Interviewer: A histidine sits on a helix of our target, the probable glutamine-hydrolyzing asparagine synthetase of Dictyostelium discoideum, in a site that also offers acidic loop residues and hydrophobic strands. The binder is a nanobody, numbered sequentially rather than by an antibody scheme.

The target sequence is: CGILAILNSLEEASKLRKKALSLSSRLRHRGPDWNGIYQSSDSILTHERLAIVGLENGAQPLLNEDETIALTVNGEIYNHEKLREDLVATGKHTFKTHSDCEPILHLYEDKGDDFVHMLDGDFAFVVYNKKANSFLAARDPIGVVPLYIGWHKDGSIWFSSEMKAIKDDCYKFQPFPPGHYFSSKTK

The starting nanobody is: EVQLLESGGGEVQPGGSLRLSCAASGFTVSENYISWYRQAPGKQREWVSTIYSTGQTYYAESVKGRFTISRDNAKNTLYLQMSSLRAEDTAVYYCVNGPYTFGQDYWGQGTLVTVKP

A model of the two together, with the target as the first chain:
């Protein structure tokens, strides 16, 4: 499975979409059956699924109730049941899927940048709030799930599971360090 | 102020054992996840082990079965019990609480473990 996210681009929306789909196709090189896409005027998140993995936990990107928050994620959240129980108890959230990663959506909504420490798992993700125009990317301390970060000359920040999706467009890119998060608010 | 202070390193023969300690201040070890990393001379830093707030533990394949991470909540201290040590375990070992904001580096001095032939 592969993710690609391009956040806060100055590129025209239809050109951004064509570019993202073309680049995301580099991640499906093992015959994916599906791709998912979420787009705003300046941002796009994609998720590529390999045919042999199948649909495990609903289509990605995952969306909150009013579709203002989108999550593209690889990995597992081991304590998802407790996180879900606590989120349901607030009375603020309705879960749409059985995905162990869906709590990330609602944690971002409720806690902003202050939730990654609560996640017991292996993961790499980007969560984006279209209404607030904010995003956060994170990688677990184990670092088994790959993630790369890149910077584009138009000021956009790029994230991908594999360097090949971003290396030709970003003037700077690197592995995303394990045990870290990147916030649009603190950069 | 969050601080993590590693200790317990030293020189040991192959097959030997050491126990590393990580004394924490400024946060509660049981409410966070904490990891051990190591860096051998000339190599990139690599993950060794993590204990999550739930108490669940995970290990790099290269150390699984030989190293045990644990914590003492009363002392606010994390431990790494290392046994069956090998030459490739020679490294500076760091304890790190996370997550950190991208671009920040919170590595302390670490504690040196040397396994001599």
């Amino acid at each position: 499975c592969g993710i690609l996210a391009i956040l806060n681009s100055l590129e025209e929306a239809s050109k951004l979409r064509k570019k993202a789909l073309s680049l995301s196709s580099r991640l499906r090189h093992r015959g994916p059956d599906w791709n998912g896409i979420y787009q705003s005027s300046d941002s796009i998140l994609t998720h590529e699924r390999l045919a042999i993995v199948g649909l495990e936990n609903g289509a990605q990107p995952l969306l909150n109730e009013d579709e203002t928050i989108a999550l593209t994620v690889n990995g597992e959240i081991y304590n998802h049941e407790k996180l879900r129980e606590d989120l349901v108890a607030t009375g603020k959230h309705t879960f749409k899927t059985h995905s162990d990663c869906e709590p990330i959506l609602h944690l971002y909504e409720d806690k902003g940048d202050d939730f990654v420490h609560m996640l017991d798992g292996d993961f790499a993700f980007v969560v984006y709030n279209k209404k607030a125009n904010s995003f956060l990317a994170a990688r677990d301390p184990i670092g088994v799930v790959p993630l790369y970060i890149g910077w584009h000359k138009d000021g956009s920040i790029w994230f991908s599971s594999e360097m090949k999706a971003i290396k030709d467009d970003c003037y700077k890119f690197q592995p995303f360090p394990p045990g870290h998060y990147f916030s649009s608010k603190t950069k | 102020e969050v601080q993590l202070l590693e200790s317990g390193g030293g020189e040991v023969q192959p097959g030997g054992s050491l126990r590393l300690s990580c004394a924490a201040s400024g946060f509660t070890v049981s409410e966070n996840y904490i990891s051990w990393y190591r860096q051998a001379p000339g190599k990139q830093r690599e993950w060794v082990s993590t204990i999550y707030s739930t108490g669940q533990t995970y290990y790099a394949e290269s150390v699984k079965g030989r190293f045990t991470i644990s914590r003492d909540n009363a002392k606010n201290t994390l431990y790494l019990q290392m046994s069956s040590l090998r030459a490739e375990d020679t490294a500076v070992y760091y304890c790190v609480n996370g997550p950190y904001t991208f671009g920040q580096d919170y590595w302390g001095q670490g504690t040196l473990v040397t396994v001599k032939p």

How do they meet?

Designer: That histidine, target H117, lies against binder Y33 and P99. The binder's CDR2 loop covers target D120, P141 and I142, while CDR3 makes backbone hydrogen bonds to target G179 and Y181. All structures and outcomes here are computed, with no measured affinities behind them.

Interviewer: Binder N32, in CDR1, has no steady contact with the target. How does N32D alter recognition?

Designer: Predicted recognition worsens sharply, and the design has no reliable binding pose. The added negative charge may be unwelcome at a site that already carries target D114 and D120. N32 stays.

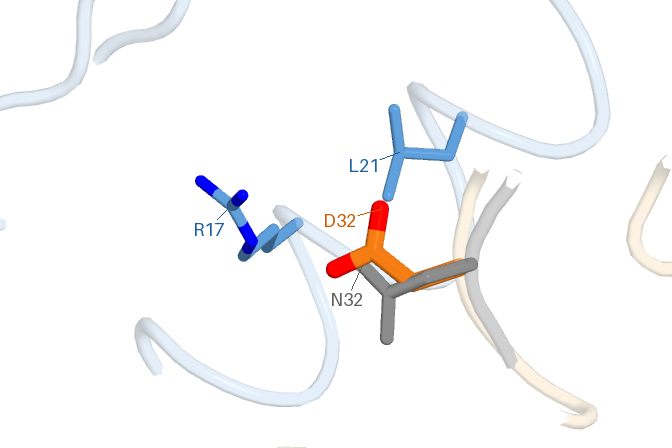
N32D is shown with target R17 and L21 in blue, the old side chain in gray and the new in orange, with the old binder overlaid on the new pose. Throughout, dashed lines are the polar contacts of just the one model drawn; a bond that most other predictions lack is treated as absent in the text.

Interviewer: Binder T50, in CDR2, only grazes target P141 and I142. Is it fair to say T50L outperforms the starting design?

Designer: No, it is predicted to underperform badly, with no convincing placement on the target. Leucine is larger than threonine and may not fit the available space, so T50 stays.

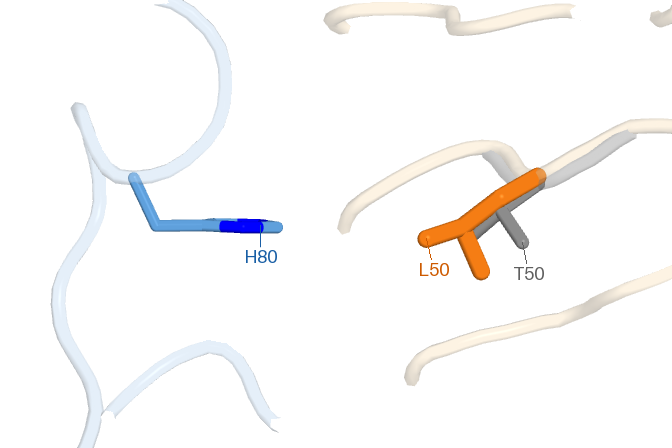
T50L is shown with target H80, with the old binder overlaid on the new pose.

Interviewer: Back at binder N32, which lacks a steady partner, could N32E give a tighter hold?

Designer: No, the modelled hold is far looser, and the pose is again uncertain. Two acidic side chains of different lengths fare alike, which suggests charge is the problem. The start remains the best design so far.

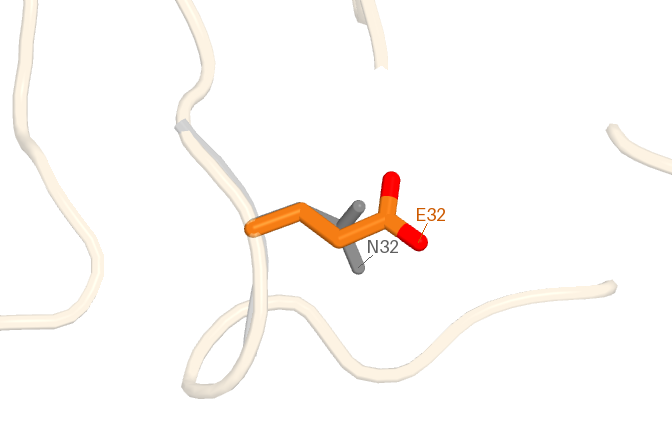
N32E is shown with the old binder overlaid on the new pose and no target residue near enough to draw.

Interviewer: At that same unengaged position, is N32S better, worse or the same for binding?

Designer: Better, by prediction. S32 rests against target H117, and binder T54 gains a backbone hydrogen bond to target D120. A small, neutral side chain probably lets CDR1 settle closer to the histidine. N32S is carried forward.

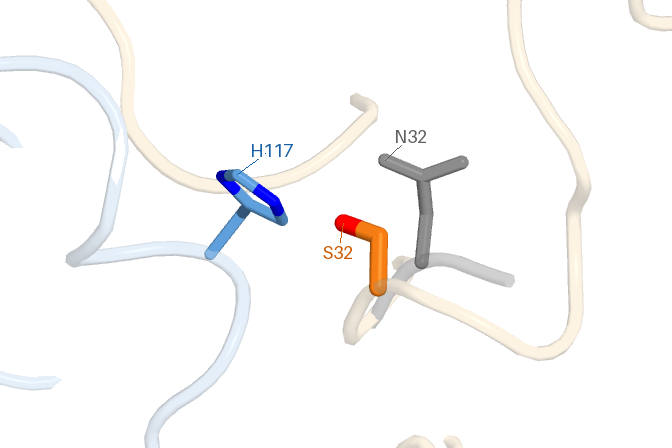
N32S is shown with target H117.

Interviewer: Binder Y100, in CDR3, pairs its backbone with target G179 and Y181 and leans on H180. With Y100F, would the binder hold more firmly?

Designer: No, it is expected to hold much less firmly, and no dependable pose emerges. The contacts don't explain this, since phenylalanine removes only the hydroxyl and those hydrogen bonds use the backbone. Y100 stays.

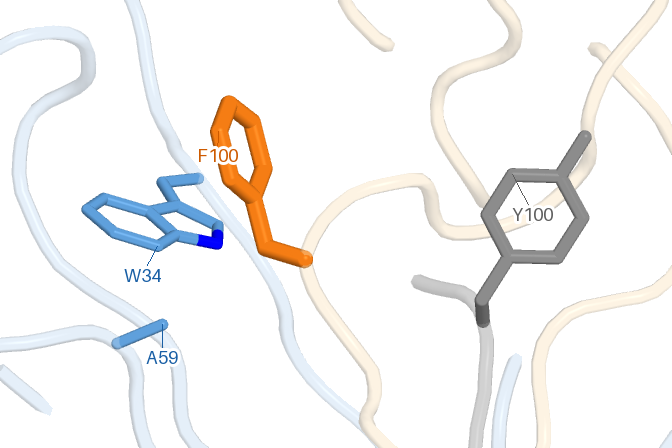
Y100F is shown with target W34 and A59, with the old binder overlaid on the new pose.

Interviewer: Next door, binder P99 sits against target V116, H117, H180 and Y181. Does P99W make a better, worse or equivalent binder?

Designer: A worse one, as modelled. Tryptophan keeps those neighbours, reaches target F123, A138 and G179, and hydrogen-bonds to the V116 backbone. However, binder Y100 loses its backbone bond to target G179. Replacing the rigid proline may disturb the loop more than the added contacts can repay, so P99 stays.

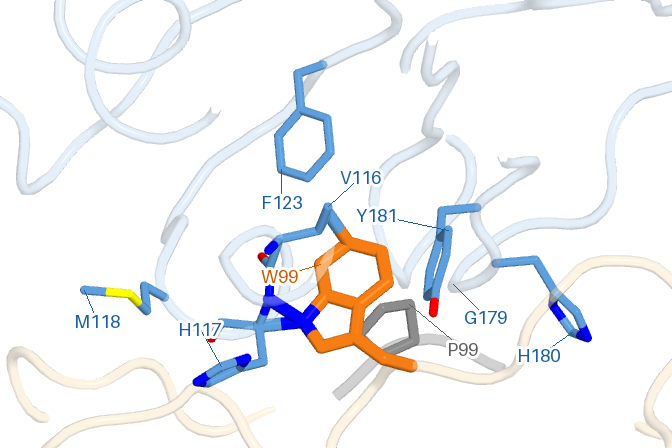
P99W is shown with target V116, H117, M118, F123, G179, H180 and Y181.

Interviewer: Binder N97, also in CDR3, makes no lasting target contact. What does N97R do to recognition?

Designer: Predicted recognition improves greatly. R97 forms a salt bridge with target D114 and lies against H117, while binder S32 gains a hydrogen bond to that histidine. Arginine seems to supply both the reach and the positive charge to engage the aspartate. N32S/N97R is now the best design so far.

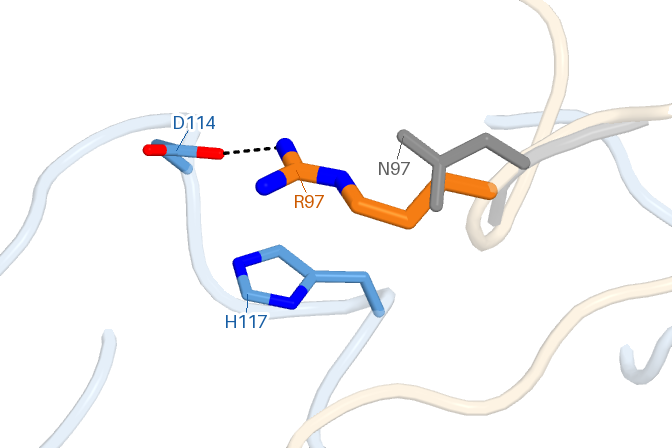
N97R is shown with target D114 and H117.

Interviewer: In that design, binder P99 touches target V116, H180 and Y181. Does P99A outperform it?

Designer: No, it underperforms by a wide computed margin. Alanine touches target V116, H117 and Y181 and makes a backbone bond with G179. Some contacts appear elsewhere, but binder S32 loses its hold on target H117, and binder Y33 loses its backbone bond to it. A more flexible CDR3 may let the whole binder shift. Proline stays.

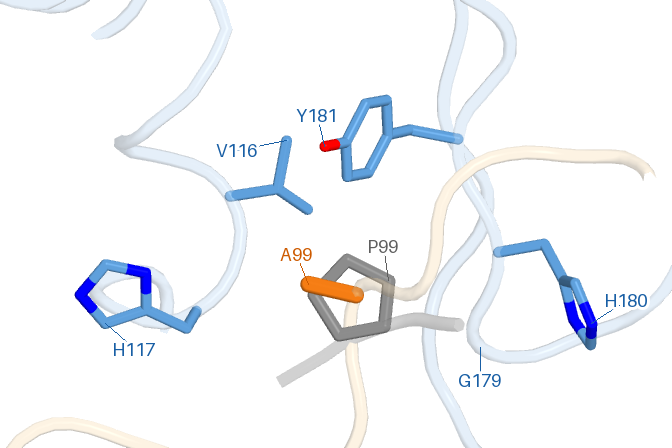
P99A is shown with target V116, H117, G179, H180 and Y181.

Interviewer: Binder Y58, in CDR2, rests on target I142. Could Y58L tighten the hold?

Designer: No, the predicted hold is much looser. Leucine still meets I142, but binder S32 loses its hydrogen bond to target H117, and binder Y52 no longer presses against target G121. Other hydrogen bonds form, so the contacts don't readily explain a drop this large. Perhaps the flat ring supports CDR2 in a way leucine cannot. Y58 is kept.

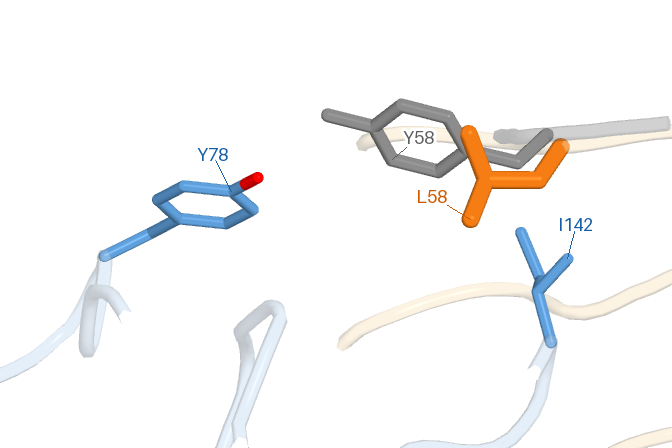
Y58L is shown with target Y78 and I142.

Interviewer: Binder Q56, in CDR2, has no regular partner, while R97 engages target D114 and H117. Is Q56F/R97E better, worse or the same?

Designer: Far worse in predicted binding, with no trustworthy pose. Reversing the charge would replace attraction to D114 with repulsion, a plausible cause, though the effect of Q56F cannot be separated out. Neither substitution is kept.

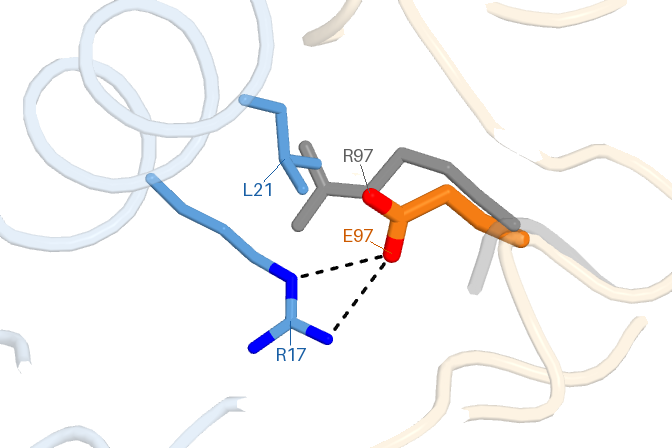
R97E is shown with target R17 and L21, with the old binder overlaid on the new pose.

Interviewer: Binder F102, in CDR3, nestles among target I149, W151, F176, P177 and F182 and pairs its backbone with Y181. Binder Q56 is still free. Would Q56R/F102L hold more firmly?

Designer: Yes, more firmly, according to the prediction. L102 keeps the backbone bond and all those neighbours except W151, while R56 just brushes target Y78. Binder T50 now rests on target P141 and binder T54 adds a hydrogen bond to target D120, though binder Y33 leaves target L119. Leucine may fit the hydrophobic patch more easily, or arginine may suit the acidic surroundings, but neither can be credited alone. Both join the best design so far.

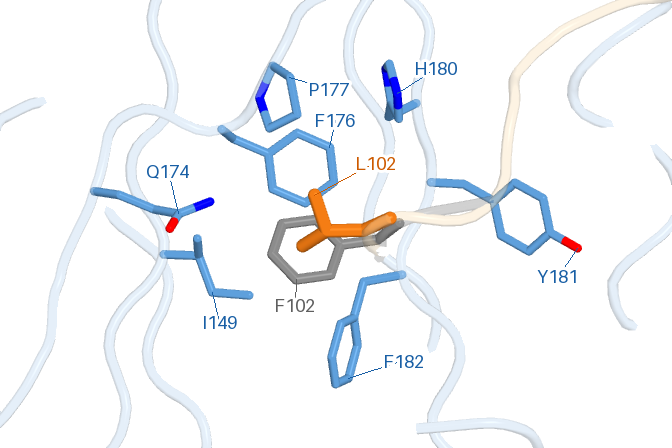
F102L is shown with target I149, Q174, F176, P177, H180, Y181 and F182.

Interviewer: Binder Y33, in CDR1, touches target H117 and P141 and bonds to the histidine's backbone. How do you rate Y33M: better, worse or equivalent?

Designer: It is a much worse binder, as computed. Methionine keeps those contacts, and binder R56 even gains a salt bridge to target D120. But binder T50 leaves target P141, and binder Y52 loses both its contact with target Y78 and its hydrogen bond to G121. The aromatic ring probably helps position CDR2, and Y33 stays.

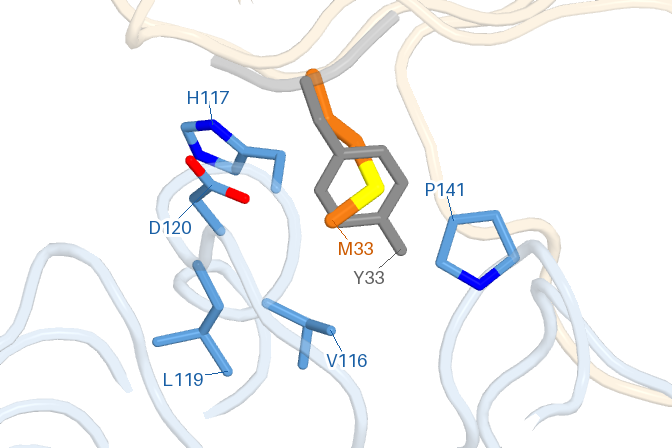
Y33M is shown with target V116, H117, L119, D120 and P141.

Interviewer: Binder R97 bridges to target D114 and lies along H117. How does R97K affect recognition?

Designer: Modelled recognition worsens greatly. Lysine finds no stable target contact, and binder S32 and Y33 lose their hydrogen bonds to H117. Positive charge alone seems insufficient: arginine's longer reach and flat guanidinium group may let it meet the aspartate and the histidine together. R97 is retained.

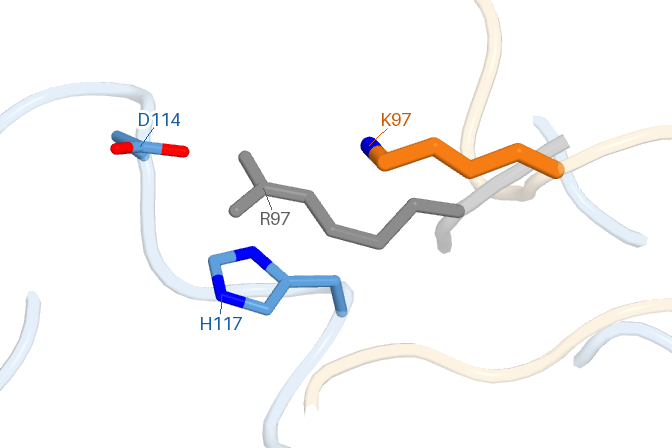
R97K is shown with target D114 and H117.

Interviewer: Binder P99 now contacts target V116, H117, H180 and Y181. Does P99Y outperform the best design so far?

Designer: No, it is predicted to fall far short. Tyrosine hydrogen-bonds to target D114 and still touches H117 and Y181, but gives up V116 and H180. Binder S53 also loses its hydrogen bonds to target D120. With small and large replacements both faring worse, proline's constraint on the backbone is probably what matters. P99 stays.

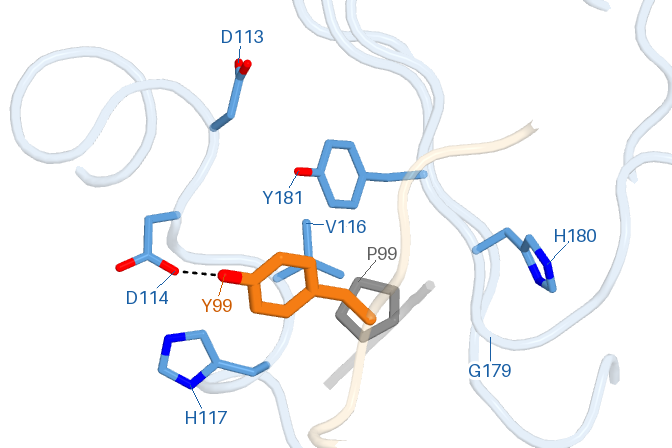
P99Y is shown with target D113, D114, V116, H117, G179, H180 and Y181.

Interviewer: Which design ranks highest overall?

Designer: The one carrying N32S/Q56R/N97R/F102L. It is predicted to bind far better than the start, and its interface is modelled with confidence.

Its sequence is: EVQLLESGGGEVQPGGSLRLSCAASGFTVSESYISWYRQAPGKQREWVSTIYSTGRTYYAESVKGRFTISRDNAKNTLYLQMSSLRAEDTAVYYCVRGPYTLGQDYWGQGTLVTVKP

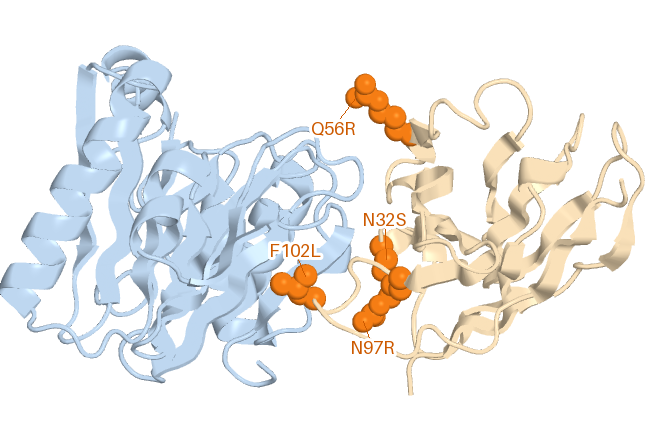
The whole final complex is shown with the target in pale blue, the binder in pale orange and the side chains that differ from the start as orange spheres.

Interviewer: So what does this target want from a binder?

Designer: Around target H117, the predictions favor a small, neutral hydrogen-bonding serine at binder position 32, tyrosine at 33, and arginine at 97, which also reaches target D114.

Along target G179 to F182, they favor a CDR3 with rigid proline at 99, tyrosine at 100, and backbone pairing from positions 100 and 102, while binder T101 hydrogen-bonds to target Y181. Position 102 supplies a hydrophobic side chain, with leucine favored in combination with binder R56.

In CDR2, the favored design offers small hydroxyl side chains, S53 and T54, to target D120, and sets the aromatic Y52 and Y58 against target P141 and I142.

The predictions argue against acids at binder position 32, leucine at 50 or 58, methionine at 33 and replacing P99, even when that adds contacts. They also warn against assuming that similar side chains are interchangeable, since both R97K and Y100F carry a large predicted cost.